Engineer: The binder covers a largely helical surface of an HTH MarR-type domain-containing protein, where aromatic side chains mix with arginines, and reaches its C-terminal tail.

The target sequence is MPITLERYGLYMQTALGDGEDGRRELELALGERINALVSATRALSERSAAHFHAELQPAAFHIARWLYAFGPARPSVIAEAVGMDRSSTSTLIAKMRSLGLLDSSPAPDDRRSIIVQLSEQGRQRVAATLQERGKEFYTRTQDWSNDDLARLTELLGRLTSDRFI

The starting minibinder is MTKEEIKKARKLFKELREKFAKAQLEKMSAEEAHKEMRKILKEAMKDPDFKKFAPYFFKNGFFDYFFFLYFNLKENNKQ

Co-folded model of the target and the binder:
């Protein structure tokens, strides 16, 4: 016999104790899971940066993955995209060039400015790192039903609807 | 970002996801798929609203999922 809405409501109340205490317990559990997700995401980002290059600061990976996604760019565009000041960005780009990860060339219409791009080595390192990063999330949801994927996506969207920073 | 800007950004991102799904990247070599993904992103950057929101999506790692999906499709295409 299918569970009616009234019967389901009684089940949830019984399983979770008093209504107000049950709600509070669910809110605490949600908070715990959100904190765990944030910690796991931060740890994954740190491992990804280290996988990309063990001796460069994490921003190097962010520079490389921006260029991987959007192609060649001026240093000022890169700085804005990764949230770094221009001086630090220029210094890191120079270091990445010395390691063979980036190339630069004069801008087509302005010889005094440069265009930065991934070298073939840099491209291969980004691709390898993104593949490793992606495997962790993909394998965790690989056996989920489409309904579960769709539902979690919807709920996270509602949870984050006013936070894009 | 205002609530209206966030809603607009989510719509633009949904349209981008749909373009990637339609591109049939699993039928391409790894290099061709990467070039196609970059082409789609470059075209999206021509929209001033998408260009405004792209850094927010980038900082959150959102574009990394598109490349992740592509690499998994590539592994399946080795069969």
């Amino acid at each position: 016999m299918p569970i009616t809405l009234e019967r389901y409501g009684l089940y949830m109340q019984t399983a979770l104790g008093d209504g107000e205490d049950g709600r509070r317990e669910l809110e605490l559990a949600l908070g715990e899971r959100i904190n765990a997700l944030v910690s796991a995401t931060r740890a994954l980002s740190e491992r990804s940066a280290a996988h990309f290059h063990a001796e460069l600061q994490p921003a190097a990976f962010h520079i490389a993955r921006w260029l991987y996604a959007f192609g060649p760019a001026r240093p000022s565009v890169i700085a804005e995209a990764v949230g770094m000041d221009r001086s630090s960005t220029s210094t890191l780009i120079a270091k990445m060039r010395s390691l063979g990860l980036l190339d630069s060339s004069p801008a087509p219409d302005d010889r005094r400015s440069i265009i930065v791009q991934l070298s073939e080595q840099g491209r291969q390192r980004v691709a390898a790192t993104l593949q490793e990063r992606g495997k962790e999330f993909y394998t965790r949801t690989q056996d989920w039903s489409n309904d579960d994927l769709a539902r979690l996506t919807e709920l996270l969207g509602r949870l984050t609807s006013d936070r894009f920073i | 970002m205002t609530k209206e800007e966030i809603k607009k950004a989510r719509k633009l991102f949904k349209e981008l996801r749909e373009k990637f799904a339609k591109a049939q990247l699993e039928k391409m070599s790894a290099e061709e798929a990467h070039k196609e993904m970059r082409k789609i992103l470059k075209e999206a950057m021509k929209d001033p609203d998408f260009k405004k929101f792209a850094p927010y999506f980038f900082k959150n790692g959102f574009f990394d999922y598109f490349f992740f999906l592509y690499f998994n499709l590539k592994e399946n295409n080795k069969q």

Analyst: Every structure and binding outcome here is computed, with nothing measured.

Engineer: How does R10N+F58D+F71M fare against the starting design?

Analyst: It is predicted to fare worse. In the binder's first helix, Asn10 loses Arg10's hydrogen bonds to target Thr160. In the third, Asp58 forms a salt bridge with target Arg65 but gives up Phe58's packing on His62. In the fourth, Met71 only grazes target Gln131, where Phe71 packs. Any of these losses could matter.

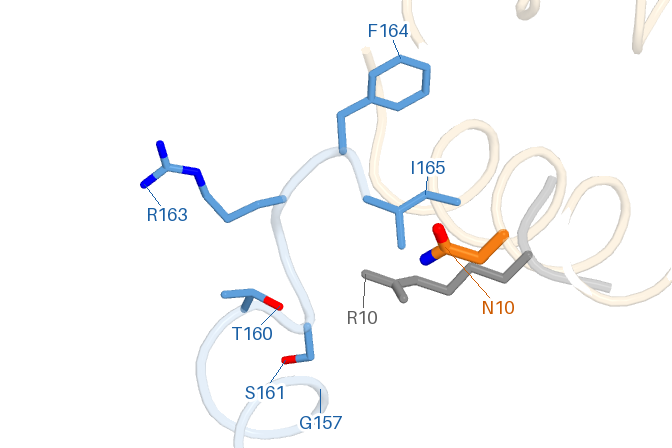
R10N near target Thr160, Arg163 and Ile165, with the old side chain gray, the new one orange and target residues blue. Here and below, any dashes link polar atoms that lie close in one sampled model; the discussion ignores those that don't recur across predictions.

Engineer: Should I prioritize Y65F+F67Y+E75Q?

Analyst: No particular reason; predicted binding is about unchanged. On the fourth helix, Phe65 keeps the contact with target Phe137, while Tyr67 keeps Tyr68 and Ala69 but loses Leu130. Gln75 drops the hydrogen bond to target Gln131, suggesting that bond is dispensable.

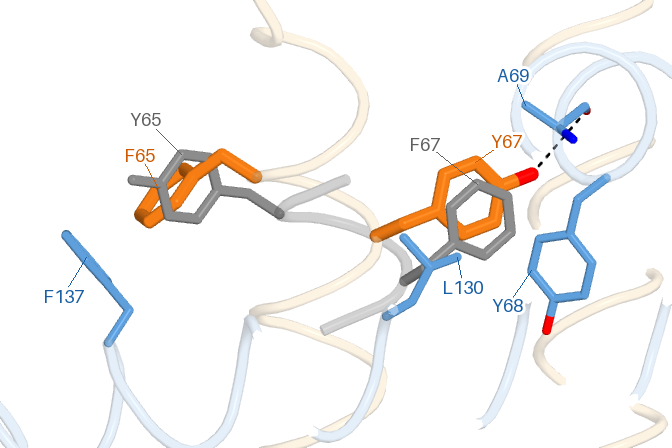
F67Y and Y65F with target Tyr68, Ala69, Leu130 and Phe137.

Engineer: After Y56Q, does the binder bind more or less avidly?

Analyst: Apparently neither, in the model. The third helix loses Tyr56's packing on target Ile165, while binder Ile6 picks up Arg163. One tail contact may offset the other.

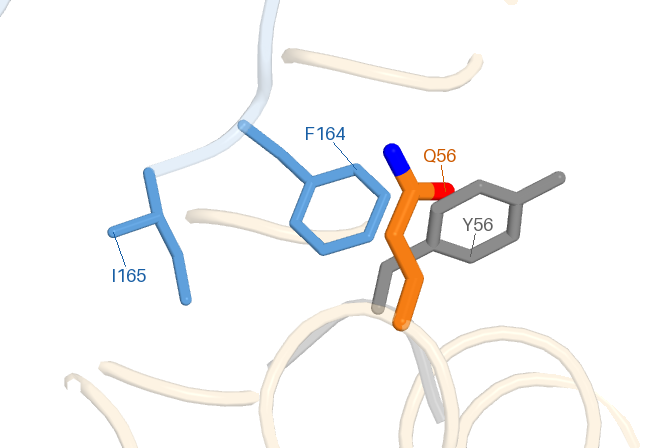
Y56Q near target Phe164 and Ile165.

Engineer: How does L41N compare?

Analyst: It is predicted to fare better and becomes the working design. Leu41, on the second helix, packs against target Ala69 and Phe70. Asn41 keeps Phe70 and hydrogen-bonds to the Ala69 backbone, while binder Met37 gains Tyr68. A short amide probably suits this spot because it can pack and satisfy a backbone polar group together.

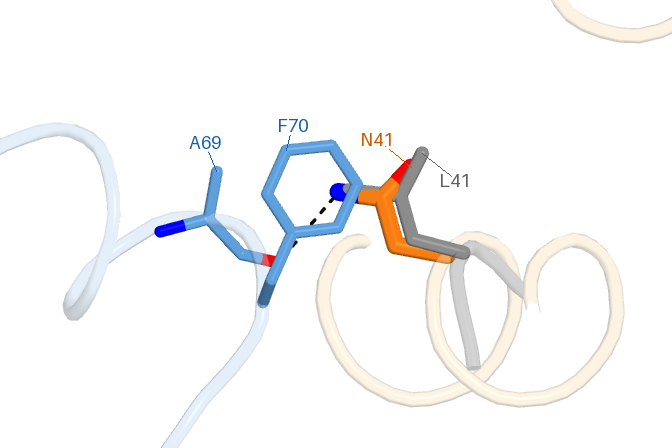
L41N beside target Ala69 and Phe70.

Engineer: Is R38Q+F68S worth prioritizing?

Analyst: Yes; predicted binding rises, and both changes carry forward. Binder Arg38 lies against target Ala69, Phe70 and Gly71, whereas Gln38 hydrogen-bonds to the Leu67 and Tyr68 backbone. Binder Ser68 replaces a ring's packing on target Leu130 and Arg133 with a bond to the Leu130 backbone. Both trade bulk for hydrogen bonds, though their contributions cannot be separated.

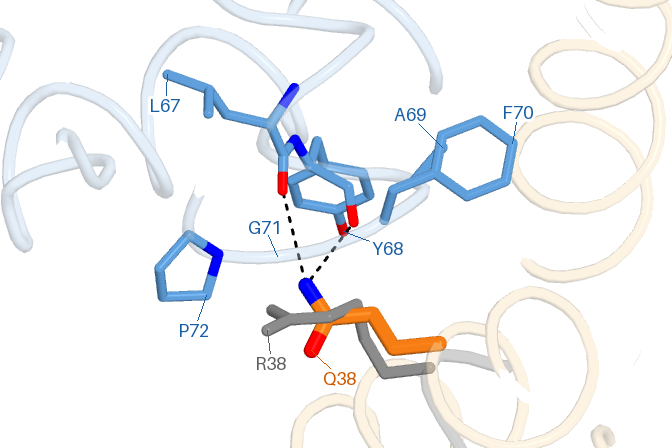
R38Q along the target stretch from Leu67 to Pro72.

Engineer: Does F58Y bind more or less avidly?

Analyst: Less avidly, the prediction suggests. Tyr58 retains the packing on target His62, Arg65 and Trp66 and even adds hydrogen bonds to the His62 and Trp66 backbone. The contacts don't explain the drop; perhaps removing water from the hydroxyl costs more than those bonds repay.

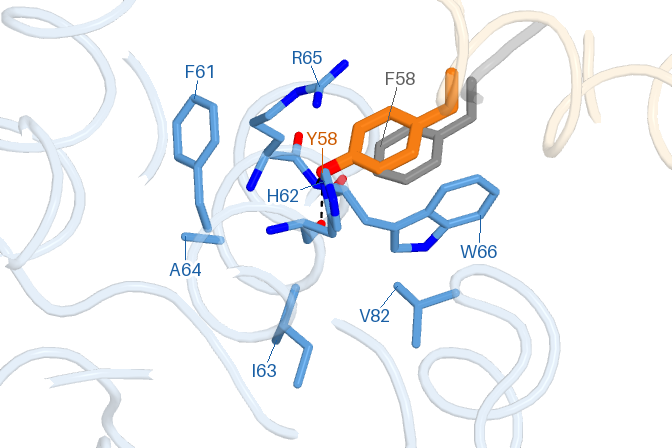
F58Y among target His62, Arg65, Trp66 and Val82.

Engineer: How does Q38W fare?

Analyst: Worse, as modelled. Trp38 rests on target Gly71 and Pro72 and forfeits the glutamine's bonds to the Leu67 and Tyr68 backbone. Packing on the loop seems a poor substitute.

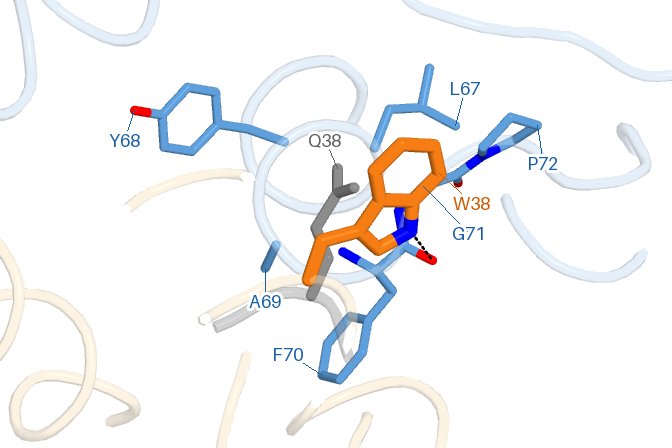
Q38W near target Leu67, Tyr68, Gly71 and Pro72.

Engineer: Should K59R be a priority?

Analyst: Not especially; computed binding stays about level. Lys59, on the third helix, has no lasting target contact, while Arg59 reaches the Glu80 and Ala81 backbone. Binder Tyr65 meanwhile loses target Phe137 and Tyr138, which may cancel the gain.

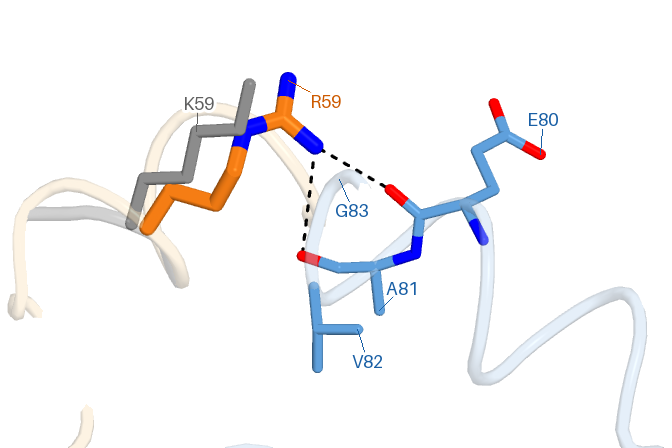
K59R beside target Glu80 and Ala81.

Engineer: What happens to binding after Q38E+F58I?

Analyst: It is predicted to weaken sharply. Glu38 shifts to target Phe70 and Gly71, leaving the Leu67 and Tyr68 backbone; unlike an amide, a carboxylate cannot donate hydrogen bonds to carbonyls. Ile58 touches target Trp66 and Phe70 but stops packing on His62 and Arg65. Both changes may contribute.

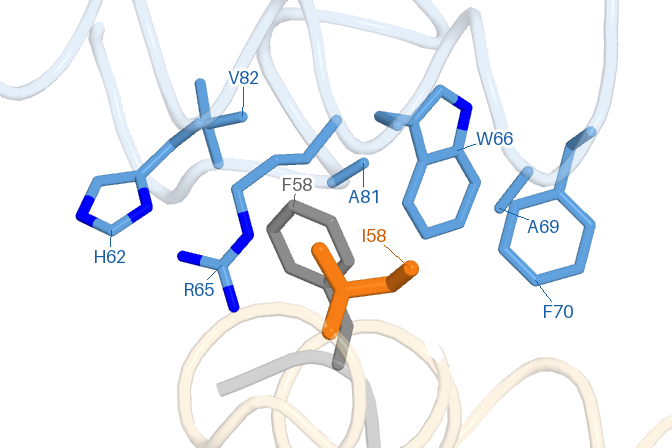
F58I with target His62, Arg65, Trp66 and Phe70.

Engineer: How does A30I compare with the working design?

Analyst: About equally, by prediction. Neither side chain at this second-helix position keeps contact with the target, so the added hydrophobic bulk has nothing there to meet.

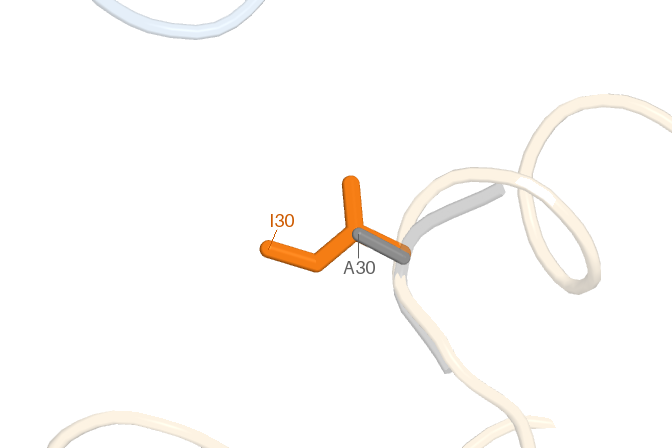
A30I, with no target residue near enough to draw.

Engineer: Would you prioritize E75Y?

Analyst: I see no reason to; expected binding is similar. Glu75 now only brushes target Gln131 and Lys135, and Tyr75 makes no consistent contact. This end of the fourth helix looks peripheral.

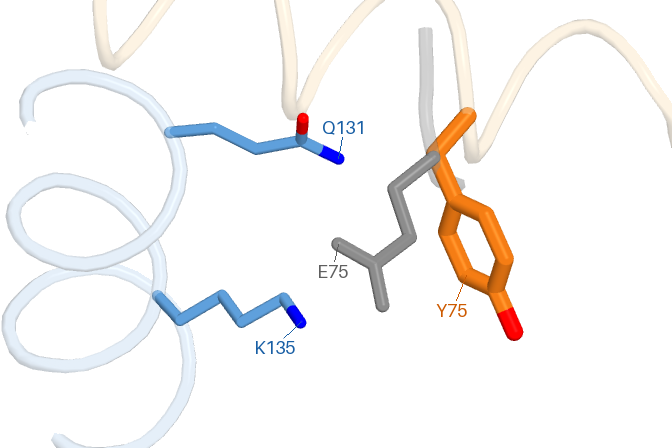
E75Y near target Gln131 and Lys135.

Engineer: Is binding tighter or looser after N41E+M45E?

Analyst: Far looser, as predicted, with no reliable bound arrangement emerging. In the working design, Asn41 bonds to the target's Ala69 backbone and Met45 packs on Trp66 and Phe70. Negative charges plausibly clash with that aromatic patch, but there are no dependable new contacts to check.

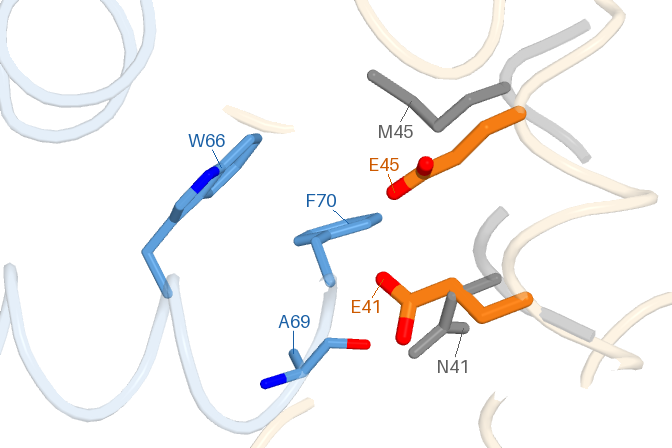
N41E+M45E laid onto the earlier design's pose, beside target Trp66, Ala69 and Phe70.

Engineer: How does F57L+F58Y fare?

Analyst: The prediction is worse. Leu57 loses Phe57's packing on the target's tail at Phe164. Tyr58 keeps its ring contacts and adds target Ala81 and Val82, but the fourth helix rearranges its hold on Tyr138. Since F58Y also falls alone, the leucine need not be responsible.

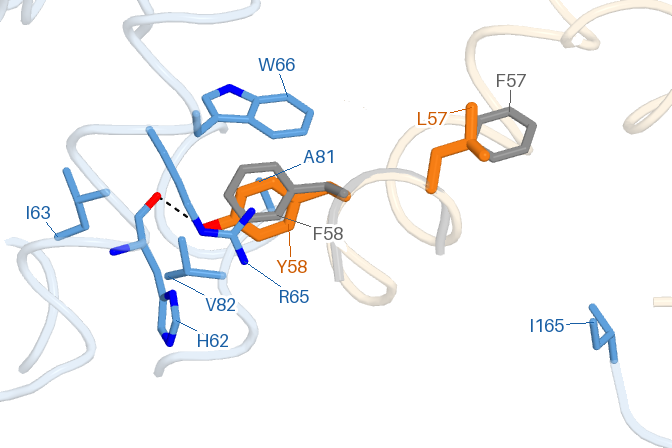
F58Y and F57L with target His62, Arg65, Trp66 and Ile165.

Engineer: Should I prioritize F58L+F67L?

Analyst: No, deprioritize it; modelled binding falls. Leu58 keeps target Arg65 and Trp66 but misses His62, while binder Leu67 keeps Tyr68 and Leu130 but misses Ala69. Hydrophobicity alone may not replace a flat ring, though neither change is isolated.

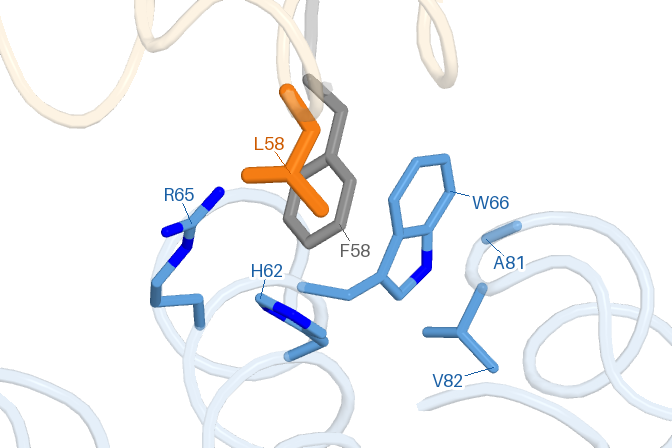
F58L among target His62, Arg65 and Trp66.

Engineer: After Y65M, is binding more or less avid?

Analyst: More avid, the model suggests, so Met65 joins the working design. It keeps the backbone hydrogen bond with target Tyr138 but sheds the packing on Phe137. Elsewhere, binder Arg10 gains a bond to the Gly157 backbone and Phe62 meets Ile165. A flexible side chain may let the binder settle better.

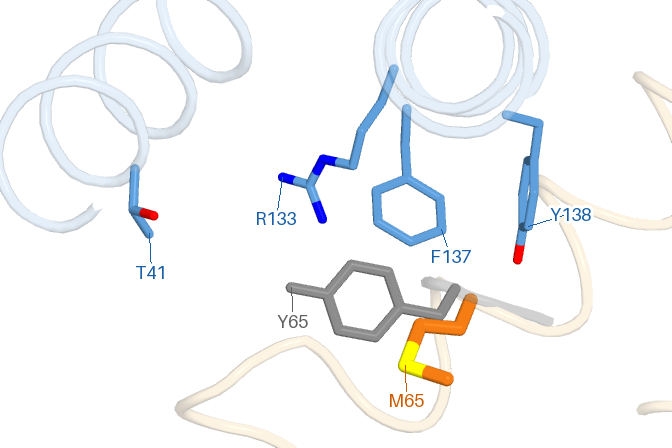
Y65M near target Arg133, Phe137 and Tyr138.

Engineer: How does F57M+F58H+L69M compare?

Analyst: It is predicted to fare much worse. Met57 loses a faint contact with target Phe164. The more polar His58 bonds to the target's His62 backbone but stops packing on His62 and Val82. Binder Met69 trades packing on Tyr138 for Phe137 and a backbone bond to Tyr138. Binder Arg10 also releases Gly157 and Thr160, so the damage may be widespread.

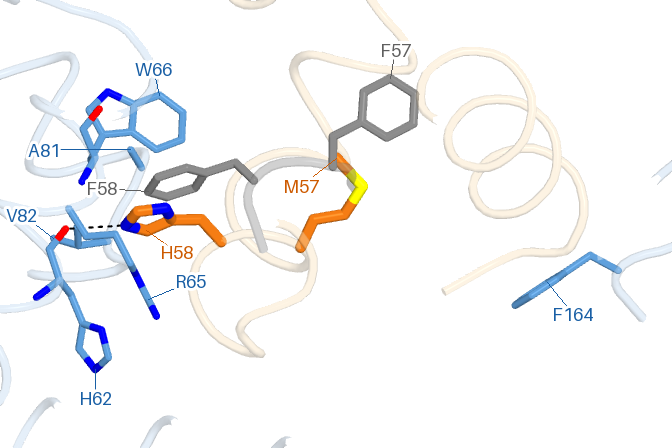
F58H and F57M with target His62, Trp66, Val82 and Phe164.

Engineer: Does M65Q+F67M+N72Y deserve priority?

Analyst: Yes; predicted binding rises, and all three enter the working design. Gln65 loses the backbone bond and merely skims target Tyr138. Met67 keeps only target Tyr68, while binder Met37 gains Tyr68 and Ala69. Tyr72 packs on target Tyr138, as Asn72 does, and adds a hydrogen bond to Gln142. That longer reach could help, but the credit belongs to the set.

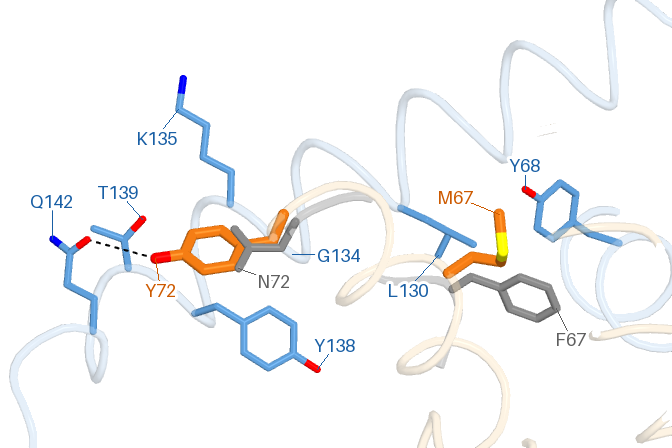
N72Y and F67M with target Tyr68, Leu130, Tyr138 and Gln142.

Engineer: Does Q65V bind more or less avidly?

Analyst: Less avidly, by prediction, so Gln65 stays. Both residues only skim target Tyr138, but binder Gln38 loses its bond to the Leu67 backbone. Valine's branching is unfavorable in helices and may disturb the fit indirectly.

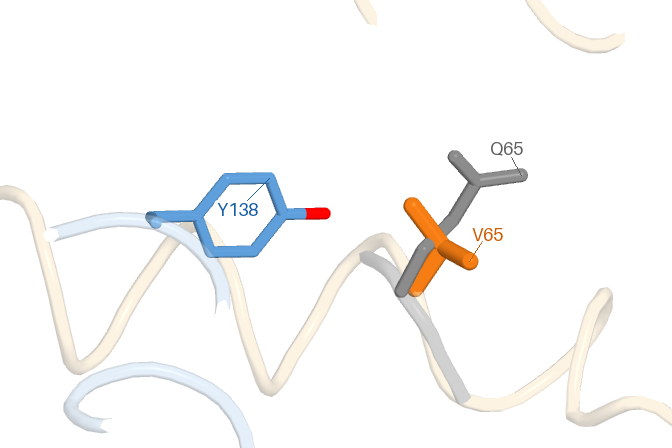
Q65V beside target Tyr138.

Engineer: Which design is best overall?

Analyst: The one carrying R38Q+L41N+Y65Q+F67M+F68S+N72Y. It is predicted to bind far better than the start, with a confidently modelled interface.

Its sequence is MTKEEIKKARKLFKELREKFAKAQLEKMSAEEAHKEMQKINKEAMKDPDFKKFAPYFFKNGFFDQFMSLYFYLKENNKQ

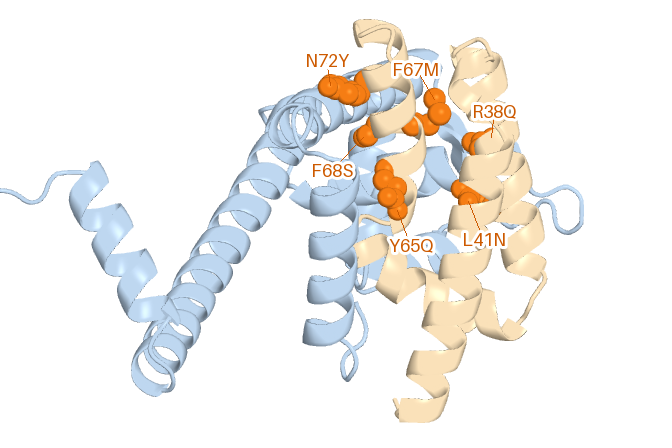
The final complex, with the target pale blue, the binder pale orange and side chains differing from the start as orange spheres.

Engineer: What does this target want from a binder?

Analyst: The predictions favor small or medium neutral polar side chains facing its backbone: binder Gln38 at target Leu67 and Tyr68, Asn41 at Ala69, and Ser68 at Leu130. Around these they favor hydrophobic packing, with Met45 on target Trp66 and Phe70, and especially Phe58 on His62, Arg65 and Trp66. Every variant replacing Phe58 scores as a weaker predicted binder, although only tyrosine is tried alone.

At the edges, the best design sets Tyr72 against target Tyr138 and Gln142. It also retains Asp64's salt bridges to target Arg65 and Arg133, and Arg10's bonds to the tail, though neither is tested in isolation. Binder position 65 appears to suit flexible methionine or glutamine, while 30, 56, 59 and 75 tolerate the changes tried.

The predictions argue against tryptophan at binder position 38, valine at 65, and acidic residues at 38, 41 and 45, the last judged only from combined changes. An extra hydrogen bond is not always a predicted gain; it seems most useful where the side chain also fits the surrounding surface.